# Swap by swap: a nanobody against a PilZ domain-containing protein

The target is a PilZ domain-containing protein from Alphaproteobacteria.

Target sequence: MSLISRLLDHLRSGDMPEERQAARASRPVLEVEIGGYTHRARDWSAGGACIEGFAEAIAIGNILSGRLSWANDRRKLAFTAEVMRLDPGGAVALRWLDLPLAFQQEMEAHIG

Starting nanobody, numbered sequentially rather than by an antibody scheme: EVQLVESGGGLVKPGGSLRLSCAASGFTFSYFIMAWFRQAPGKEREFVSAIIADGSTEYADSVKGRFTISRDNAKNSLYLQMNSLRAEDTAVYYCARLVGLNRGSIEEGFDYWGQGTLVTVSS

In silico complex, binder last:
């Protein structure tokens, strides 16, 4: 099932993806590409990430998509996320809606 | 202010083609999942196609193989190439931005809609 098919299924059912509770890390550096621009996460977890450098108007609840990679790693995989919080200075807290299994496993192994 | 403006609709014979455009402004277009919906007279709006930022696409079964969604992030534009048009494709077509996960329907996840562009497929 594709990434967008899973999102559409969530809309049909009215179910929200479960929040993942996890400790946050800043290393290794996670790169989050949205809209053709790469943002380094200040911190990340299996539940989400905080990224900087957003200059445009977005709102809490918005759904964004893009690609994830560890810094200096050629592998990039698609994700979707919900905007949970907007901080002064352009920092944005994201909750993963669809996090690639490979990244979830790597994040959980690093923390736990 | 978010604005979506559809264009490119018109009258076409069965088997014909049209290309719809949607011009977006007031938001960072490349961040968002975009979609086309359509509404035939007397019917509820229905999902047609969607595209995410990495170019992955999804289509309703009724249009798969005939319609192609695309986007040009540099021009803040969304497109729908419609080929092999049929009478049942007659509808007002809307572009929309996915803004959140809401309850109970695909339509409710899209809070922003253009005015629509009419496509009529008739002999």
């Amino acid at each position: 099932m594709s990434l967008i098919s899973r999102l559409l299924d969530h809309l049909r059912s009215g179910d929200m993806p479960e929040e993942r509770q996890a400790a946050r890390a800043s290393r290794p550096v996670l790169e989050v590409e949205i809209g053709g621009y790469t943002h380094r996460a200040r911190d990340w977890s299996a539940g989400g990430a905080c990224i900087e450098g957003f200059a445009e108007a977005i709102a809490i609840g918005n759904i964004l998509s893009g690609r994830l990679s560890w810094a200096n790693d050629r592998r990039k995989l698609a994700f979707t996320a919900e905007v949970m919080r907007l901080d002064p200075g352009g920092a944005v807290a994201l909750r993963w809606l669809d996090l690639p299994l490979a990244f979830q496993q790597e994040m959980e192994a690093h923390i736990g | 202010e978010v604005q979506l403006v559809e264009s490119g609709g018109g009258l076409v014979k069965p088997g014909g083609s049209l290309r719809l455009s949607c011009a977006a402004s007031g938001f960072t277009f490349s961040y968002f999942i975009m979609a086309w919906f359509r509404q035939a007279p007397g019917k509820e709006r229905e999902f047609v196609s969607a595209i995410i930022a990495d170019g992955s696409t999804e289509y309703a079964d009724s249009v798969k193989g005939r319609f192609t969604i695309s986007r040009d992030n540099a021009k803040n534009s969304l497109y729908l190439q419609m080929n092999s048009l049929r009478a049942e494709d007659t509808a007002v077509y809307y572009c929309a931005r996915l803004v959140g996960l809401n309850r109970g329907s695909i339509e409710e996840g899209f809070d922003y809609w253009g005015q629509g562009t009419l496509v009529t497929v008739s002999s």

All structures and binding changes here are computed predictions, not experimental observations.

## Round 1: Phe32Val, Ser105Arg, Ile106Thr

Problem: Do these swaps render the binder less effective at binding the target?

Solution: Yes, it is predicted to be less effective. Originally, Phe32 touches target Asn62 and Leu64, Ser105 shares a backbone hydrogen bond with target Leu11, and Ile106 lies against that helix. The variant cannot be placed reliably, so contacts cannot identify a culprit. The starting design remains the template, our running best.

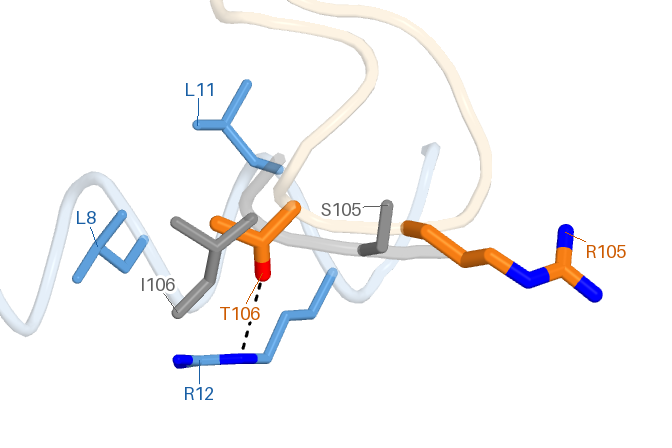
Ile106Thr and Ser105Arg, with old side chains gray, new ones orange, and target Leu8, Leu11 and Arg12 blue. Each close-up shows one of several predicted models, with close polar atoms joined by dashes; the text follows the consensus of the predictions, so the two can differ.

## Round 2: Tyr31Ala

Problem: How does predicted affinity change with this CDR1 swap?

Solution: Predicted affinity rises, making this the template. Tyr31 rests against target Ile34, Gly35, Phe54 and Ile58, whereas Ala31 forms a backbone hydrogen bond with target Ser65. Removing the ring may let the loop settle against that strand.

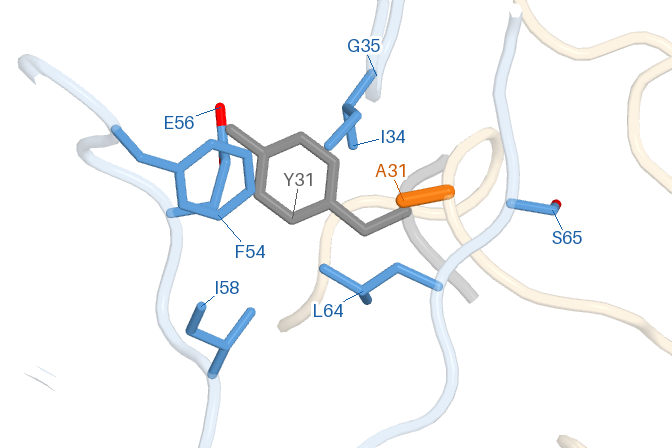
Tyr31Ala near target Ile34, Phe54, Ile58 and Ser65.

## Round 3: Ser56Asp, Val99Asn, Gly100Arg

Problem: Do these swaps weaken binding?

Solution: No, they strengthen predicted binding, and all three are kept. Each engages a nearly idle position. In CDR2, Asp56 hydrogen-bonds to the backbone of target Leu3 and Ile4, at a helix start, where exposed amides generally suit a carboxylate. In CDR3, Asn99 hydrogen-bonds to target Asn62 and the Ile63 backbone, while Arg100 meets target Gly61.

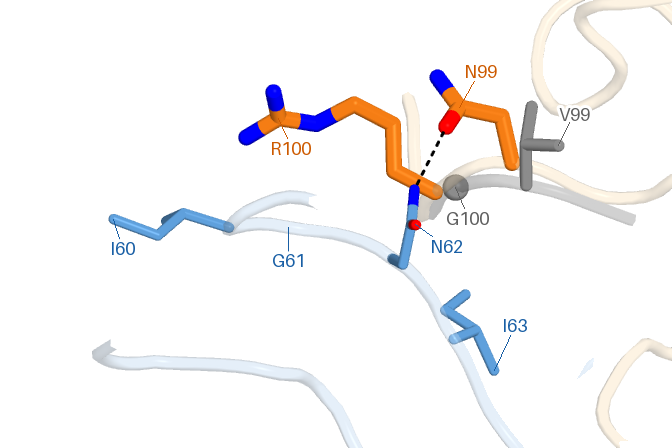
Gly100Arg and Val99Asn beside target Gly61, Asn62 and Ile63.

## Round 4: Thr28His, Asn99Leu

Problem: What does this pair do to binding?

Solution: It weakens predicted binding, so the template stands. In CDR1, His28 loses threonine's hydrogen bond to target Glu56. Leu99 keeps the backbone bond to target Ile63 but has no polar side chain for target Asn62. Either loss could matter.

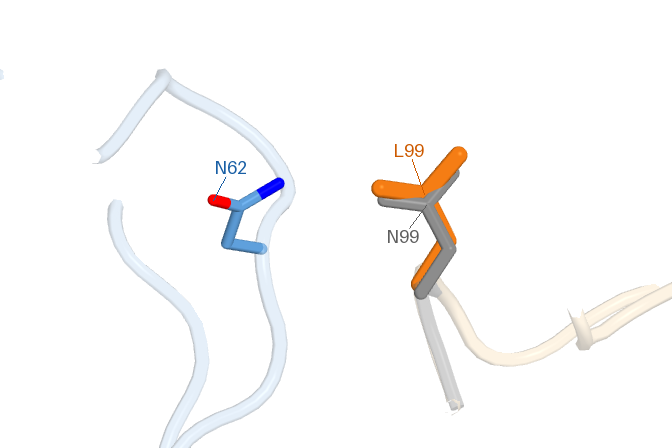
Asn99Leu beside target Asn62.

## Round 5: Ala31Val, Gly104Glu, Ser105Ile

Problem: What happens to binding when the binder carries these swaps?

Solution: Binding is predicted to deteriorate sharply, and none is kept. In the template, Ala31 bonds to target Ser65, while CDR3's Gly104 and Ser105 graze target Leu11. Larger residues may crowd these spots, but no dependable structure emerges to show it.

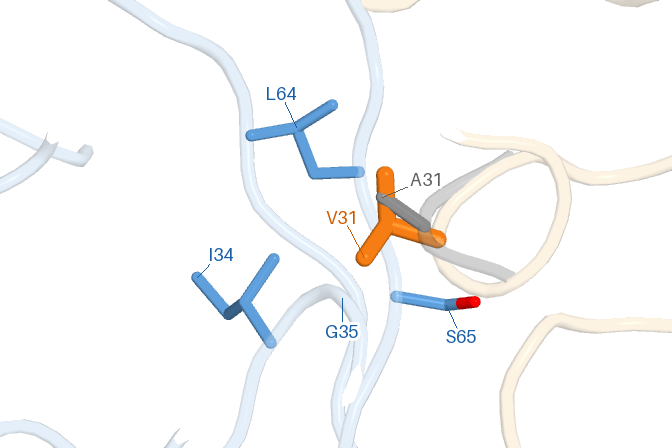
Ala31Val, overlaid on the template's pose, near target Ile34, Gly35, Leu64 and Ser65.

## Round 6: Thr57Ser, Glu58Asp

Problem: Do these CDR2 swaps make the binder less effective?

Solution: No, it is predicted to be more effective, and both join the template. Binder position 57 only brushes the target either way. Asp58 preserves glutamate's hydrogen bond to target Ser5 and contact with Leu8, and also nestles against Ser5. The shorter acid may fit this helix more snugly.

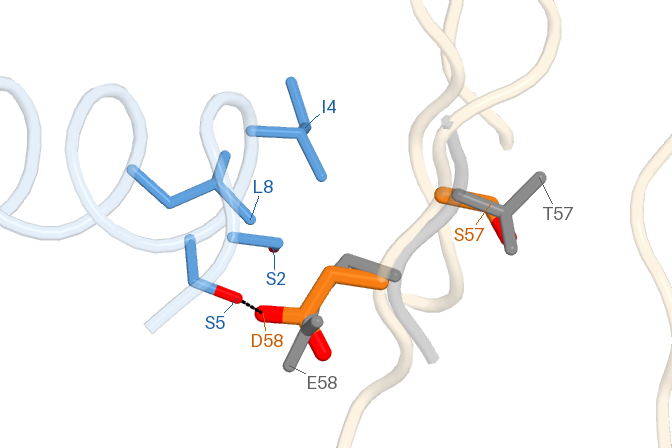
Glu58Asp and Thr57Ser near target Ser2, Ile4, Ser5 and Leu8.

## Round 7: Asp54Ala, Asp56Ser

Problem: What change in predicted affinity follows from these CDR2 swaps?

Solution: Predicted affinity falls steeply, so both aspartates stay. Ala54 trades a salt bridge with target Arg67 for contact with target Ala78, and Ser56 loses the hydrogen bonds to the helix start. Binder Asp58 also releases target Ser5, suggesting that the loop's wider grip is disturbed.

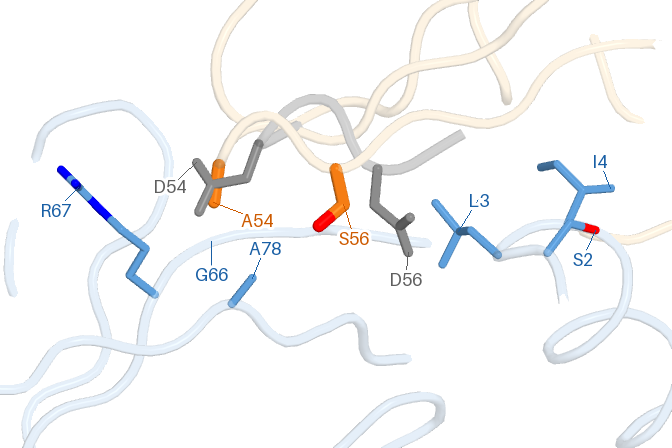
Asp54Ala and Asp56Ser near target Leu3, Ile4, Arg67 and Ala78.

## Round 8: Leu101Ile, Ser105Gly

Problem: Does this CDR3 pair weaken binding?

Solution: No, modelled binding strengthens, and both carry forward. Ile101 occupies leucine's largely hydrophobic site among target His10, Leu11, Met16, Ile63 and Leu97, exchanging Pro17 for Gly14. Gly105 gives up a backbone bond to target Leu11, while binder Ile33 gains target Ile63 and Leu64. Better overall packing may outweigh the lost bond.

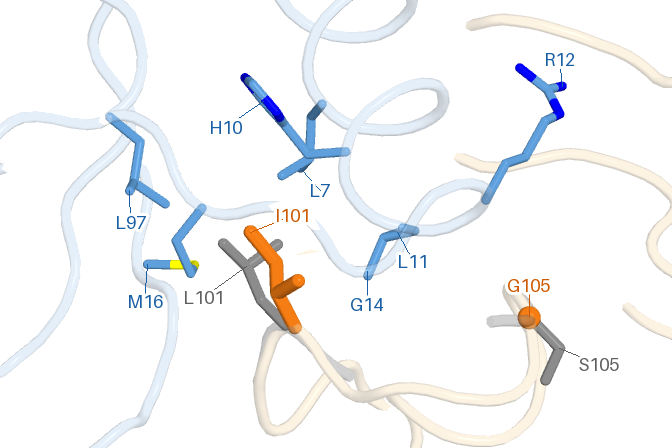
Leu101Ile and Ser105Gly near target His10, Leu11, Gly14 and Met16.

## Round 9: Ala31Gln, Asp56Thr, Gly105Ile

Problem: What do these swaps do to binding?

Solution: They greatly weaken predicted binding and are dropped. In the template, Ala31 and Asp56 bond to the target backbone at Ser65 and Ile4, and Gly105 skims the helix. The variant's placement is too uncertain to reveal what breaks.

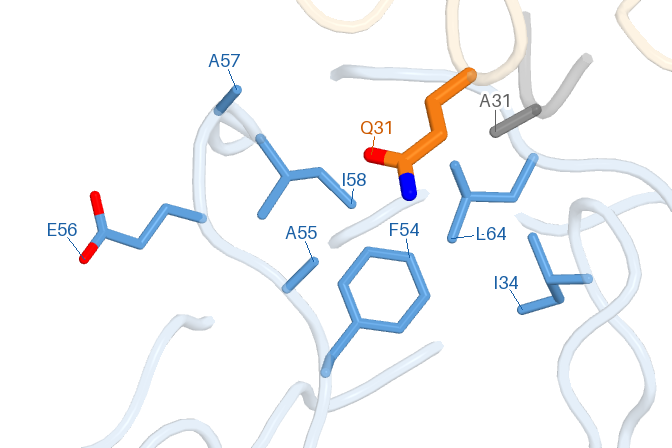
Ala31Gln near target Ile34, Phe54, Glu56 and Ile58.

## Round 10: Ala31Tyr, Asp56Ser, Ile101Leu

Problem: What happens to binding with these three swaps?

Solution: Predicted binding deteriorates severely, leaving the template unchanged. Tyr31 regains the patch around target Phe54 but loses the bond to target Ser65. Ser56 makes no lasting contact, and Leu101 exchanges target Gly14 for Pro17. The aromatic packing apparently cannot repay these changes.

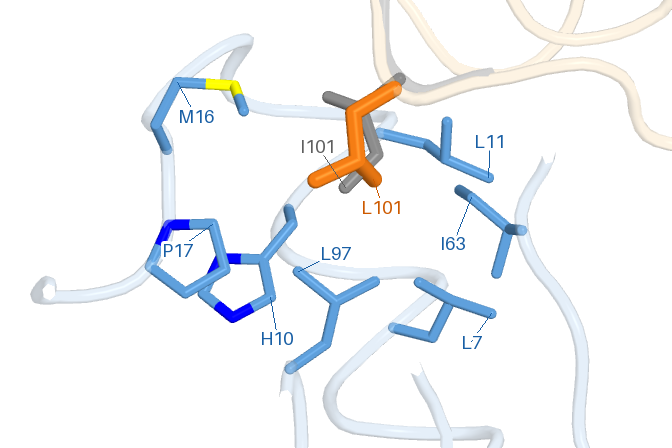
Ile101Leu among target His10, Leu11, Met16 and Pro17.

## Round 11: Ala31Ser, Asp54Glu

Problem: Does this pair render the binder less effective?

Solution: Yes, it is predicted to be far less effective, and neither swap is kept. The template's Ala31 and Asp54 meet target Ser65 and Arg67 along one strand. Both swaps are chemically modest, which hints at a tight fit, though there is no trustworthy pose to check.

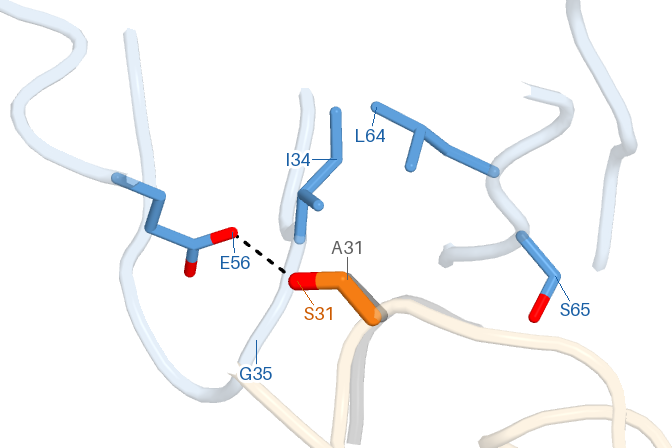
Ala31Ser near target Ile34, Gly35, Leu64 and Ser65.

## Round 12: Phe32Met

Problem: How does predicted affinity respond to this CDR1 swap?

Solution: Predicted affinity falls, so Phe32 stays. Its ring spans target Asn62 and Leu64, whereas methionine reaches only Leu64. A flat, rigid side chain probably covers this strand better than a flexible one.

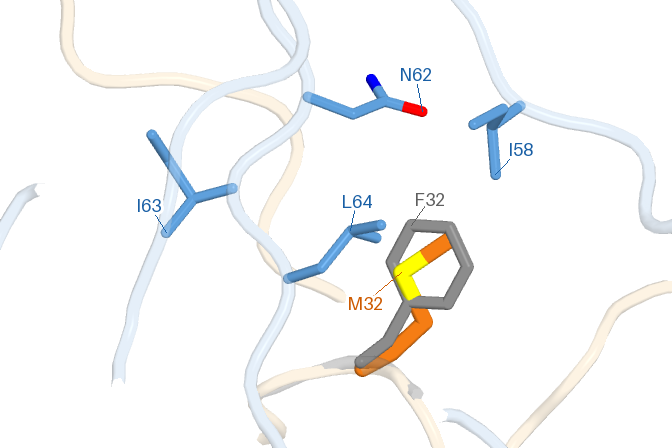
Phe32Met beside target Asn62 and Leu64.

## Round 13: Asp56Ser, Ser57Val

Problem: Do these CDR2 swaps weaken binding?

Solution: Yes, predicted binding weakens greatly, and the template stands. Ser56 loses aspartate's packing and hydrogen bond with target Ile4, while Val57, like serine, hardly reaches the target. Losing the aspartate is the likelier cause, though it is not tested alone.

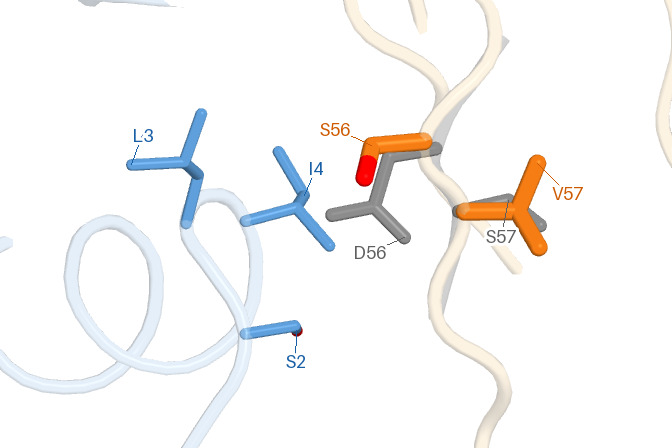
Asp56Ser and Ser57Val near target Ser2, Leu3 and Ile4.

## Round 14: Asn99Tyr

Problem: What does this CDR3 swap do to binding?

Solution: It weakens computed binding, so Asn99 remains. Tyrosine retains the backbone bond with target Ile63 but merely leans on target Asn62, to which asparagine hydrogen-bonds. This single swap suggests that the polar pairing is worth more than added bulk.

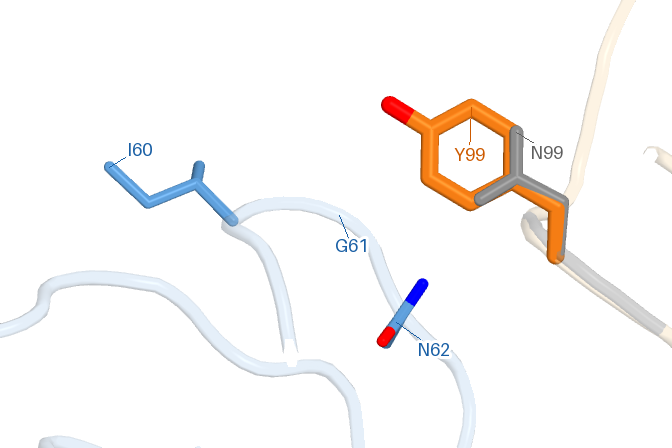
Asn99Tyr beside target Ile60, Gly61 and Asn62.

## Round 15: Ala31Phe, Ile101Leu

Problem: What happens to binding when the binder carries this pair?

Solution: Binding is expected to deteriorate sharply, and both are dropped. Phe31 reaches the patch around target Phe54 and keeps the Ser65 bond, but binder Thr28 loses target Gly35 and Glu56. Leu101 gives up target His10 and Gly14 for Pro17. The ring may displace its neighbors, leucine may fit less well, or both.

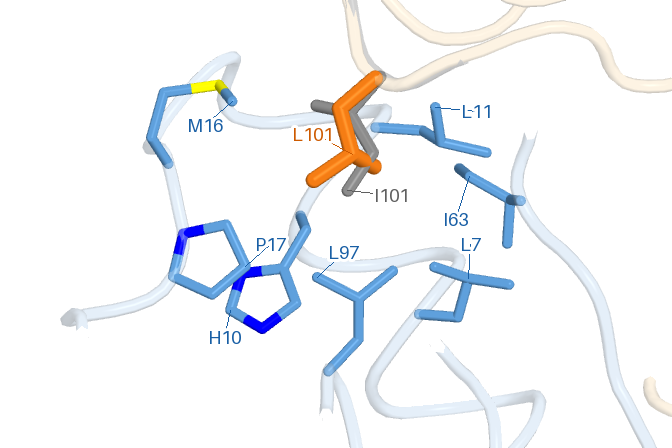
Ile101Leu among target His10, Met16, Pro17 and Leu97.

## Round 16: Ile33Val, Ala50Ile

Problem: Do these swaps leave the binder less effective?

Solution: No, it is predicted to be about equally effective, and the template is retained. In CDR1, Val33 keeps target Leu7 but loses Ile63, Leu64 and Ser65. In CDR2, Ile50 touches target Ile4 as alanine does, while binder Asp56 loses its hydrogen bond there. The contacts do not explain the level result.

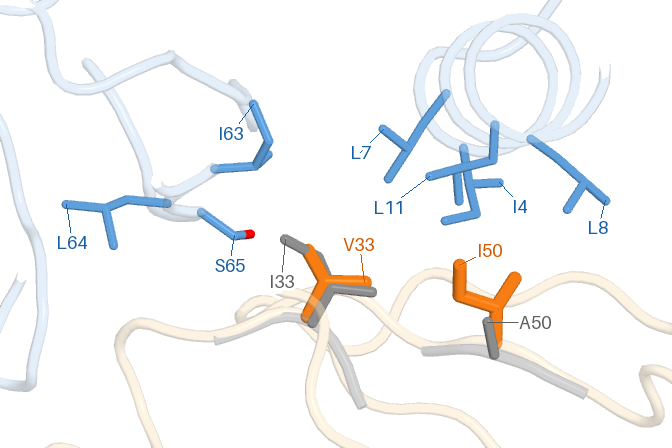
Ile33Val and Ala50Ile near target Ile4, Leu7, Ile63 and Ser65.

## Round 17: Arg100Gly, Ile101Leu

Problem: How does predicted affinity change with this CDR3 pair?

Solution: Predicted affinity falls steeply, and neither swap is kept. Gly100 has no side chain to lay against target Gly61, and Leu101 loses target His10, Gly14 and Leu97 while gaining Pro17. Glycine may also loosen the loop, but the two effects cannot be separated.

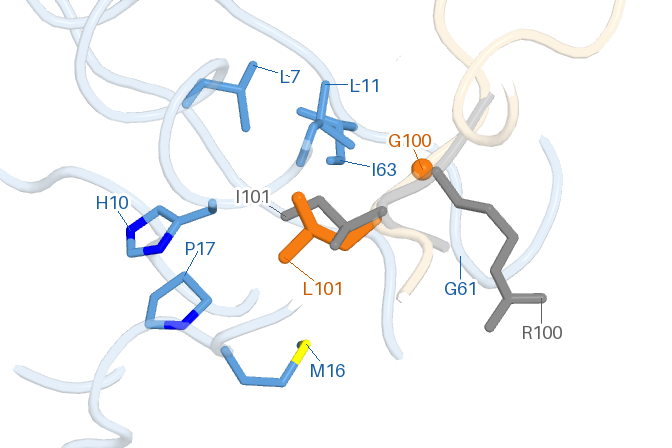
Ile101Leu and Arg100Gly near target His10, Met16, Gly61 and Ile63.

## What this target wants from a binder

The best design is the template from round 8, predicted to bind far better than the start, with a confidently modelled interface. It carries Tyr31Ala, Ser56Asp, Thr57Ser, Glu58Asp, Val99Asn, Gly100Arg, Leu101Ile and Ser105Gly.

Final sequence: EVQLVESGGGLVKPGGSLRLSCAASGFTFSAFIMAWFRQAPGKEREFVSAIIADGDSDYADSVKGRFTISRDNAKNSLYLQMNSLRAEDTAVYYCARLNRINRGGIEEGFDYWGQGTLVTVSS

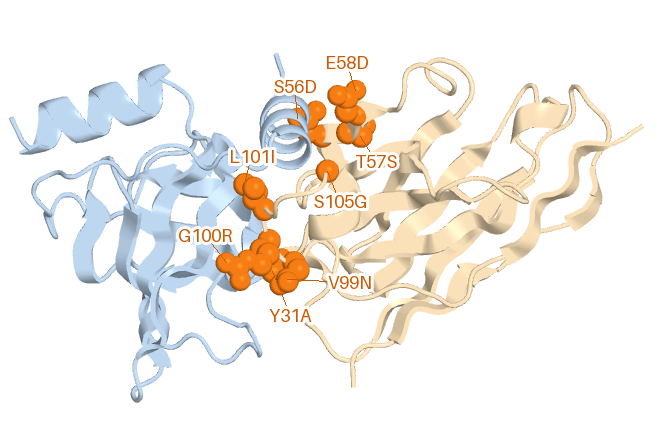
The final complex, with the target pale blue, the binder pale orange and side chains that differ from the start as orange spheres.

Along the target strand from Gly61 to Arg67, the predictions favor a binder with small Ala31, aromatic Phe32 and hydrogen-bonding Asn99, each supported by a single swap. Arg100 and acidic Asp54 flank them.

At the target's N-terminal helix, they favor short acids on the binder: Asp56 at the helix start and Asp58 beside target Ser5. Between helix and strand they favor branched, hydrophobic Ile101, with Gly105 nearby. These preferences, like those at 54 and 100, rest on combined swaps and are less certain.

The predictions argue against enlarging binder position 31, giving up the ring at 32, or putting hydrophobic bulk at 99. Replacing Asp54 or Asp56, restoring Leu101 and placing a large residue at 105 also look best avoided, since every variant doing so is predicted to bind less well.